The target was an isomerase from the Megamimivirinae, a group of giant viruses, and the sequence used may represent just one domain of it. The site lay mostly on its beta strands, with neighboring loops at the edges, and the binder was a nanobody (VHH).

Target sequence: MTNTNIFITNINKETINNNNYRKVLYTTKDQQLVVMSLKPHEDIEFEIHHNNDQFIRIEKGKGMALIGKNHENKYLLEDDTCIIIPAGTYHQIINTSDTEYLKLYTIYSPPHHPKNKIDIRKPNESQKGGQNYDDKYHKYKQKYLSLKNKMNSQR

Starting nanobody: QVQLQESGGGLVQAGGSLRLSCAASGRTFGIYVMGWYRQAPGKEREFVATIIFSFYREYADSVKGRFTISRDNAKNTVYLQMNSLKPEDTAVYYCAAIKKPFGEITNEASSMTYWGQGTQVTVSS

Backbone model:
């Protein structure tokens, strides 16, 4: 008999050392563990999960949670903050630091992203209300593949 | 332990502009939210604008598009650029701040921890 379904890690080290925007670490039938790293002012875009609860824990950094369709509730986030976002709740998470990365892990219940997915950079979705350094520096490279936020050619 | 000092008020013609400044001094660690409030004679103090950290901004509906809040974290200073001023903007303007590293924040005056002494803005017809 094997314990191939068991996943054991130091989640603090995994979270702090992750440099991908989003990396799925482990997926079961009922849970999905994901680590994220947000650049200064980067966000988890305003969204809603109709069928998933989402647990988020801040391992390092400063942030803000905007909750509700009109951002009715705002919360400051610091190291060790936990947020549980029930299904059907509009939310946005922002790294509010000018200089440091926001390191967090999250658990979706049930799973939300493809198993083993890695997003090295924030996916190229709509950019409302915020600036994304990787996408905005060069403004403009849109004519090649449908409109993409400005691609970072160099930092 | 934290002092807020406003400047830049004065008398201005309708349609004109003013820029208010508010410098924070003292033990300013943990001040992530700063803002502007105003009180006209006989009225309650009302929200005008807040800035969280250096970039997330909110405005009262009555000033959107005319006023801009900004912040220089290195100087612990917040600014309110007021354009297209109207007589109804006449009020004492107060700088305010929340000293709080974590938890819910609101724009209600009652949630503010520190207040300046106010600066008068008068907009003539």
């Amino acid at each position: 008999m094997t314990n191939t379904n068991i996943f054991i890690t130091n989640i603090n080290k995994e979270t702090i050392n992750n440099n991908n925007y989003r990396k799925v670490l482990y997926t079961t039938k009922d849970q999905q563990l994901v680590v994220m790293s947000l650049k200064p002012h980067e966000d988890i875009e305003f969204e809603i999960h109709h069928n998933n609860d989402q647990f988020i824990r801040i391992e390092k950094g400063k942030g803000m949670a905007l909750i509700g369709k009109n951002h009715e509730n705002k919360y400051l986030l610091e190291d060790d903050t936990c947020i549980i976002i029930p299904a059907g709740t509009y939310h946005q998470i922002i790294n509010t630091s000018d200089t440091e990365y926001l390191k967090l892990y999250t658990i979706y219940s049930p799973p939300h992203h493809p198993k083993n997915k890695i997003d090295i950079r924030k996916p190229n979705e709509s950019q409302k209300g915020g600036q994304n350094y990787d996408d905005k520096y060069h403004k403009y490279k849109q004519k090649y593949l449908s409109l993409k936020n400005k691609m970072n050619s160099q930092r | 332990q934290v002092q807020l000092q406003e400047s830049g008020g004065g008398l201005v013609q309708a349609g004109g502009s003013l820029r208010l400044s508010c410098a924070a001094s003292g033990r300013t660690f943990g001040i992530y939210v700063m803002g502007w409030y105003r009180q006209a004679p006989g009225k309650e103090r009302e929200f005008v604008a807040t800035i969280i950290f250096s970039f997330y901004r909110e405005y009262a509906d009555s000033v959107k598009g005319r006023f801009t809040i900004s912040r220089d974290n290195a100087k612990n200073t917040v600014y309110l650029q007021m354009n297209s001023l109207k007589p109804e903007d006449t009020a004492v303007y107060y700088c305010a701040a929340i000293k709080k590293p974590f938890g819910e924040i609101t724009n209600e005056a009652s949630s503010m921890t520190y207040w300046g002494q106010g600066t008068q803005v008068t907009v003539s017809s």

None of these binders was made or tested; all structures and binding effects are predictions. Residues are numbered sequentially along each chain, not by an antibody scheme.

In the starting model, two binder loops formed the interface. CDR2 laid I52, F53, F55 and Y56 over a largely nonpolar surface that included target M64, L66, L76 and I94. Binder S54 hydrogen-bonded to target D98, and binder E58 formed a salt bridge with target K74. CDR3 ran beside a target strand, its G103 and I105 making backbone hydrogen bonds to target L76 and K74, respectively. Each mutant was compared with the parent sequence, meaning the best design up to that point. All mutations were in the binder.

The first mutant, I52Q+F55L, changed two CDR2 residues. I52 had rested on target M64 and K74, and F55 on target H41, I94 and T96. Against the parent sequence, it was predicted to be far worse. No reliable binding pose emerged, so there were no new contacts to inspect. A polar amide may have been a poor partner for methionine and the hydrocarbon stem of lysine, though the leucine could also have been responsible.

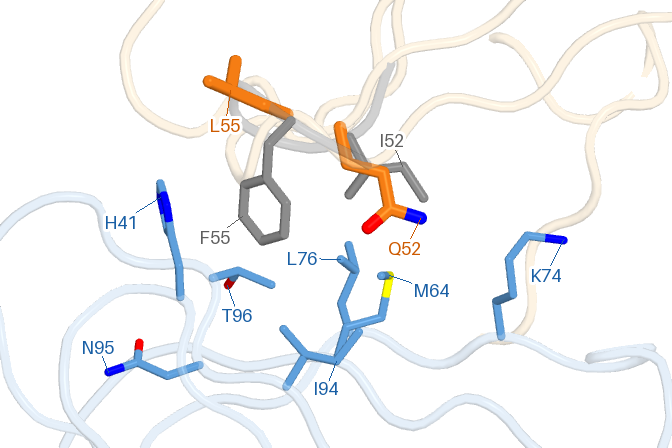
I52Q+F55L is laid onto the parent's pose near target M64, K74, H41 and T96, with old side chains gray, new ones orange and target residues blue. Here and below, any dashes link polar atoms that lie close in one sampled model; the text goes by what most predictions agree on, which may be fewer bonds.

F53S+F55L combined the same leucine with a serine in place of F53, which had touched target L76 and T96. With this pair, the binder's predicted hold on the target loosened greatly, and its position became uncertain. Shrinking two nearby side chains at once may have removed too much nonpolar surface.

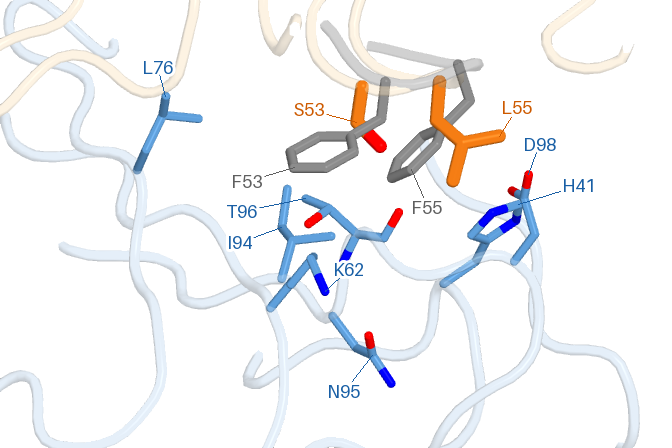
F53S+F55L is overlaid on the parent's pose beside target H41, L76, I94 and T96.

K100Q+F102N lay in CDR3, where K100 had only grazed target L76 and F102 had leaned on target E78 and T81. Predicted binding was sharply diminished, with no dependable pose. Since F102 had made the fuller contact, trading its broad ring for a small amide was the likelier cause.

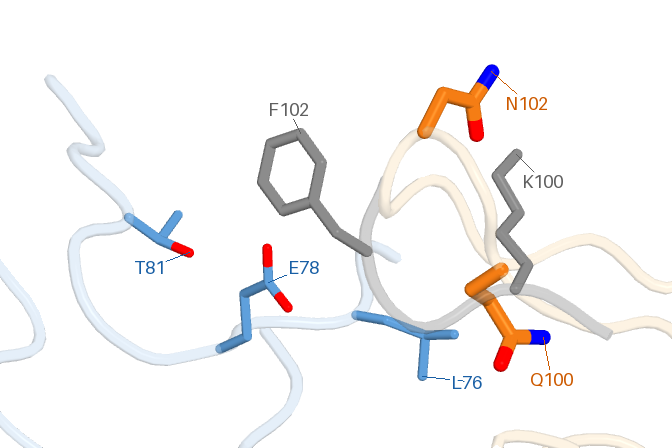
K100Q+F102N is placed on the parent's pose with target L76, E78 and T81.

F55L+F102N took a ring from each loop, one from target H41, I94 and T96 and the other from target E78 and T81. This variant lost much of its predicted affinity and could not be placed with confidence. Both mutations had already appeared in poor mutants, but always with a partner, so their separate costs remained unknown.

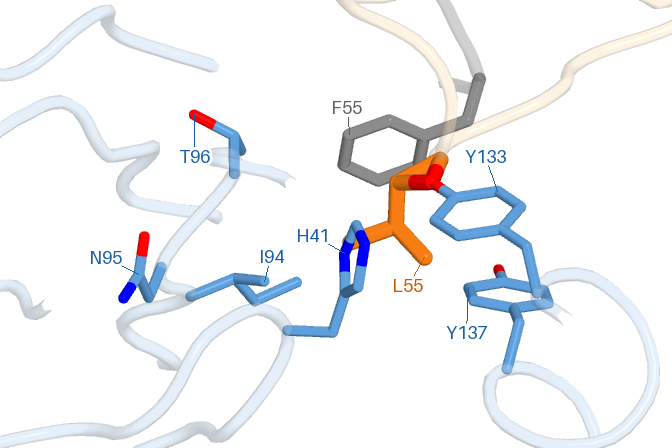
F55L is shown with target H41, I94, N95 and T96.

I52W+F102K put tryptophan where isoleucine had met target M64 and K74, and lysine where phenylalanine had met target E78 and T81. The prediction was far worse than for the parent sequence, and no clear pose was found. Tryptophan may have been too bulky for the space. Lysine can pair with glutamate in principle, but nothing here showed that it did.

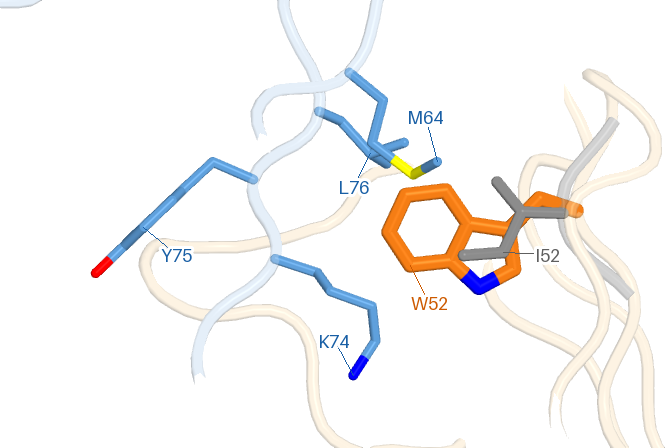
I52W is superimposed on the parent's pose near target M64, K74, Y75 and L76.

F55Q+E104W replaced the ring lying on target H41, I94 and T96, along with a glutamate that had hydrogen-bonded to target N73 and rested against target Y75. The modelled grip became much weaker, leaving no trustworthy arrangement. Tryptophan cannot accept hydrogen bonds as a carboxylate does, and glutamine may have been too polar for binder position 55.

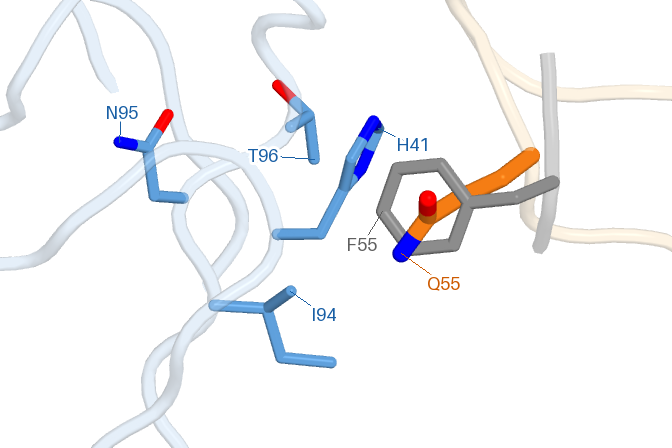
F55Q appears beside target H41, I94, N95 and T96.

I52Q+F102V+E104T+I105Q altered the CDR2 contact with target M64 and K74, plus the CDR3 side chains lying along target N73 to L76, E78 and T81. Computed binding was greatly reduced, and the pose was unresolved. Glutamine retains the backbone groups through which I105 had bonded to target K74, but plausibly lacked the nonpolar packing that supported that bond. Any of the other mutations could have contributed.

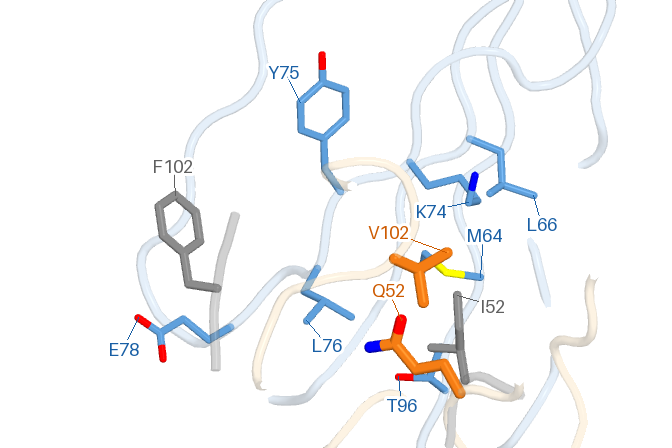
I52Q and F102V are laid onto the parent's pose near target M64, K74, L76 and E78.

Y56E+F102Y exchanged the tyrosine covering target M64, L66 and K74 for glutamate, and added a hydroxyl to the ring beside target E78 and T81. The variant was predicted to lose a great deal of affinity, and it had no convincing pose. Putting a charge against methionine and leucine seemed the harsher change, although the added hydroxyl could not be cleared of blame.

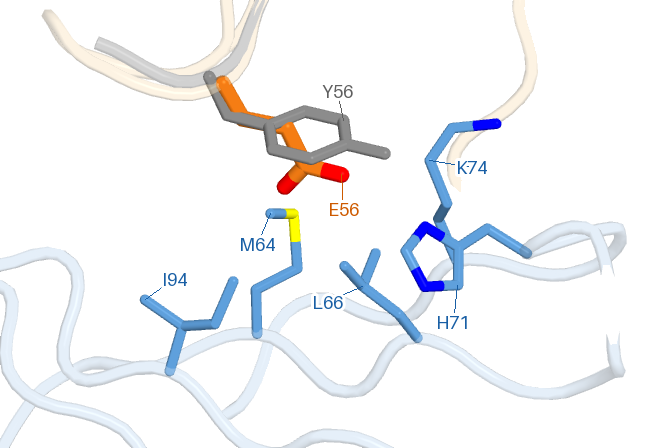
Y56E is overlaid on the parent's pose among target M64, L66, H71 and K74.

I52L+F53Y+F55I+F102E reshaped the CDR2 side chains on target M64, K74, L76, H41, I94 and T96, and replaced the ring next to target E78 with an acid. Relative to the parent sequence, it was computed to be far worse, with no reliable placement. Repulsion between binder E102 and target E78 was a plausible reason, but four simultaneous mutations said little about any one.

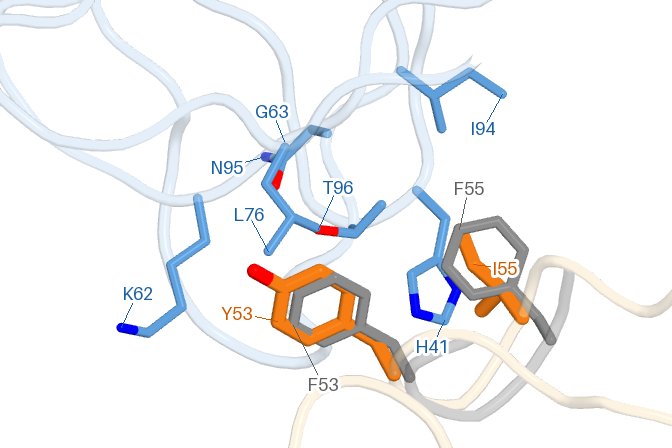
F53Y and F55I are shown with target H41, L76, I94 and T96.

In F53M+F55A+P101L+G103V, the two phenylalanines had shared target T96, P101 had brushed target L76 and E78, and G103 had bonded to the backbone of target L76. The predicted hold slackened severely, and no firm pose remained. Glycine permits close backbone approach and conformations that valine resists, so G103V may have disturbed the pairing with the target strand.

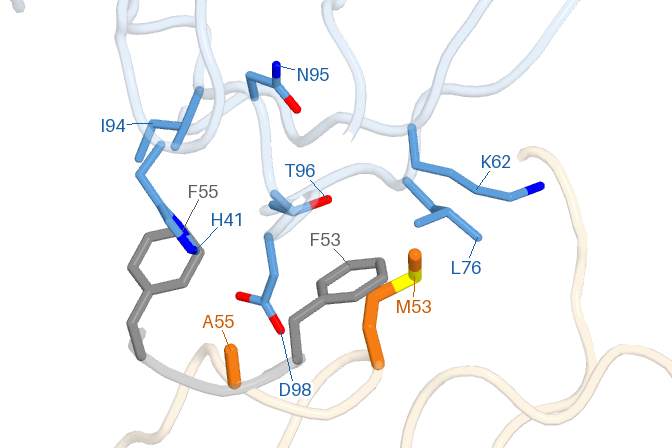
F53M and F55A appear near target H41, L76, I94 and T96.

K100F+F102E introduced a ring at a position that had scarcely reached target L76 and removed the one on target E78 and T81. Modelled binding was heavily diminished, and the contacts could not be defined. Glutamate again stood to meet a like charge, and the new ring evidently did not compensate.

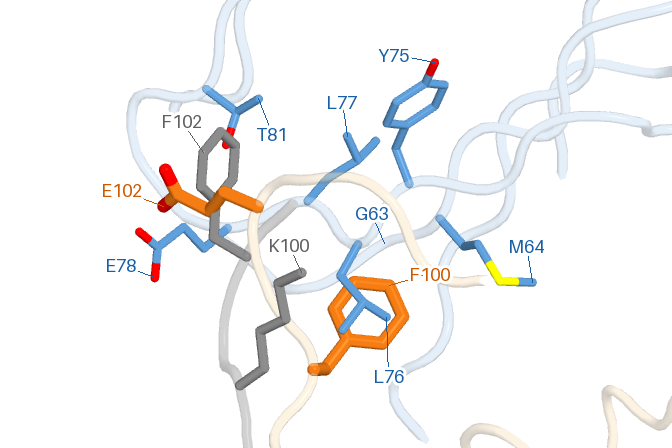
K100F+F102E is placed on the parent's pose beside target L76, E78 and T81.

F53L+F55I+G103R+I105N changed the rings around target T96 and both residues whose backbones had bonded to target L76 and K74. This variant's expected affinity fell steeply, without a credible pose. A large arginine in place of glycine, together with a polar replacement for isoleucine, may have pulled CDR3 away from the strand.

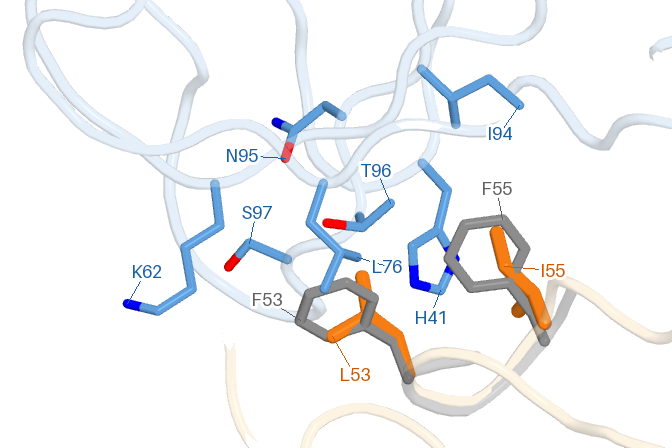
F53L and F55I are superimposed on the parent's pose near target H41, L76, I94 and T96.

S54T+F55I affected the serine bonded to target D98 and the ring on target H41, I94 and T96. Compared with the parent sequence, it was predicted to be better, and both mutations were carried forward. T54 kept the hydrogen bond to target D98, while I55 touched target H41 and T96 but not I94. Binder F53 also lost its contact with target L76, so the contacts alone did not explain the gain. Threonine and isoleucine both branch close to the backbone and may have steadied the loop. F55I had been in two poor mutants, a reminder that a failed combination does not condemn each member.

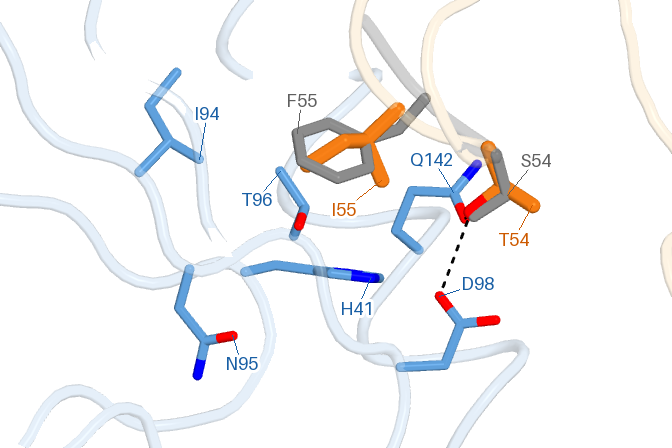
S54T+F55I is shown near target H41, T96 and D98, with the previous binder laid onto the new pose.

E104P+A109I, made on this new parent, replaced the glutamate engaging target N73 and Y75 and an alanine with no consistent target contact. The binder's computed hold loosened drastically, and its placement was uncertain. Proline removed the carboxylate and constrained the backbone between the strand-pairing residues G103 and I105, making it the stronger suspect.

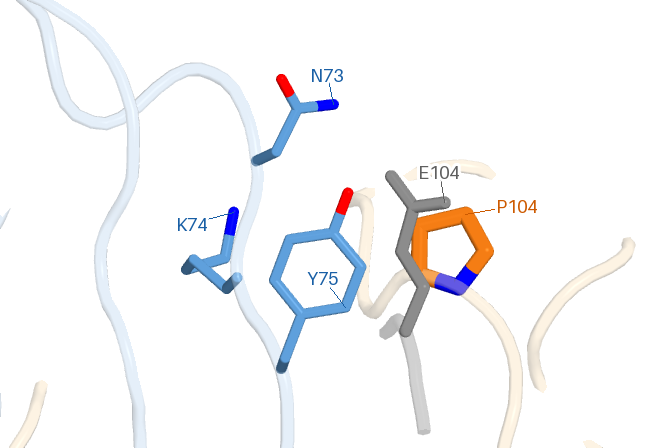
E104P is overlaid on the parent's pose beside target N73, K74 and Y75.

I52L+R57N changed the isoleucine that in this parent touched target M64, and an arginine with no lasting contact. Predicted binding was much diminished, and no dependable pose emerged. Leucine matches isoleucine in size, so binder position 52 may have been sensitive to shape. Alternatively, R57 may have supported the loop without touching the target.

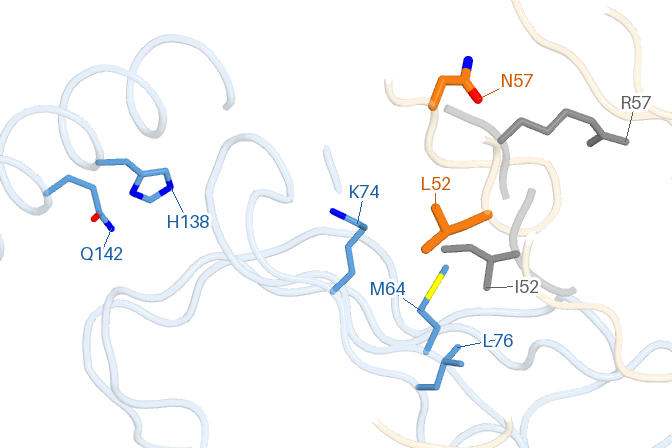
I52L+R57N appears with target M64, K74 and L76.

I105V+T113D shortened the side chain lying on target K74 and L76 and put an acid at a position lacking steady contact. The variant gained predicted affinity and became the parent sequence. V105 preserved both the packing and the backbone bond to target K74, while D113 found no regular partner. The unchanged contacts left the gain unexplained, though they suggested that a smaller branched nonpolar residue sufficed at binder position 105.

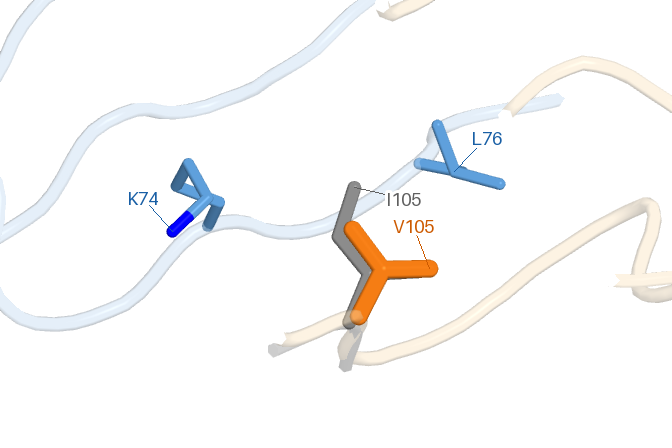
I105V is shown against target K74 and L76.

Y32N+F53A+P101T+A109I spanned all three CDRs. In the parent, Y32 of CDR1 had rested on target L76 and F53 on target T96, P101 had lightly touched target L76 and E78, and A109 had made no stable contact. Against the parent sequence, the mutant was predicted to be better, and all four mutations were kept. The pose shifted: T101 hydrogen-bonded to target E78, and binder K100 settled against target L76. N32 and A53 retained their predecessors' contacts, and I109 had no steady partner. The new hydrogen bond may have helped, and smaller side chains may have allowed the shift, but no mutation could be credited alone.

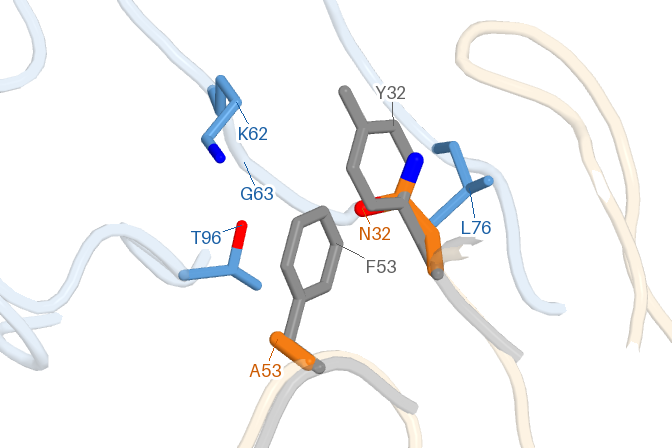
Y32N and F53A appear near target K62, G63, L76 and T96.

That mutant was the best design overall. It carried Y32N+F53A+S54T+F55I+P101T+I105V+A109I+T113D, had a confidently modelled interface, and was predicted to bind far better than the starting nanobody.

Final sequence: QVQLQESGGGLVQAGGSLRLSCAASGRTFGINVMGWYRQAPGKEREFVATIIATIYREYADSVKGRFTISRDNAKNTVYLQMNSLKPEDTAVYYCAAIKKTFGEVTNEISSMDYWGQGTQVTVSS

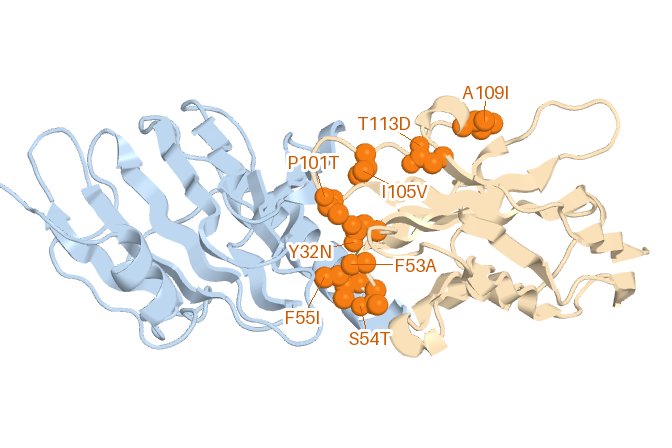
The whole final complex is shown with the target pale blue, the binder pale orange and the side chains that differ from the start as orange spheres.

For this target, the predictions favored a CDR3 paired with the backbone of target K74 and L76, using glycine at binder position 103 and a branched nonpolar residue, valine or isoleucine, at 105. Around that pairing, the best design set E104 against target N73 and Y75, F102 against target E78 and T81, and a hydrogen-bond donor, T101, beside target E78. Its N32 and K100 added packing against target L76.

In CDR2, the predictions favored keeping I52 and Y56 over target M64 and K74, where the tyrosine also reached target L66 and, in the final model, hydrogen-bonded to target H71. Binder E58 supplied the opposite charge for target K74, and a small hydroxyl residue at binder position 54 suited target D98. Aromatic rings were not required at binder positions 53 and 55, where alanine and isoleucine served against target T96.

The predictions argued against replacing binder I52, F102, G103 or E104, placing an acid at 56, or making 105 polar. Every mutant with such a change fared far worse, as did those with leucine, glutamine or alanine at 55. Because each carried other mutations too, these were warnings drawn from combinations, not verdicts on single residues.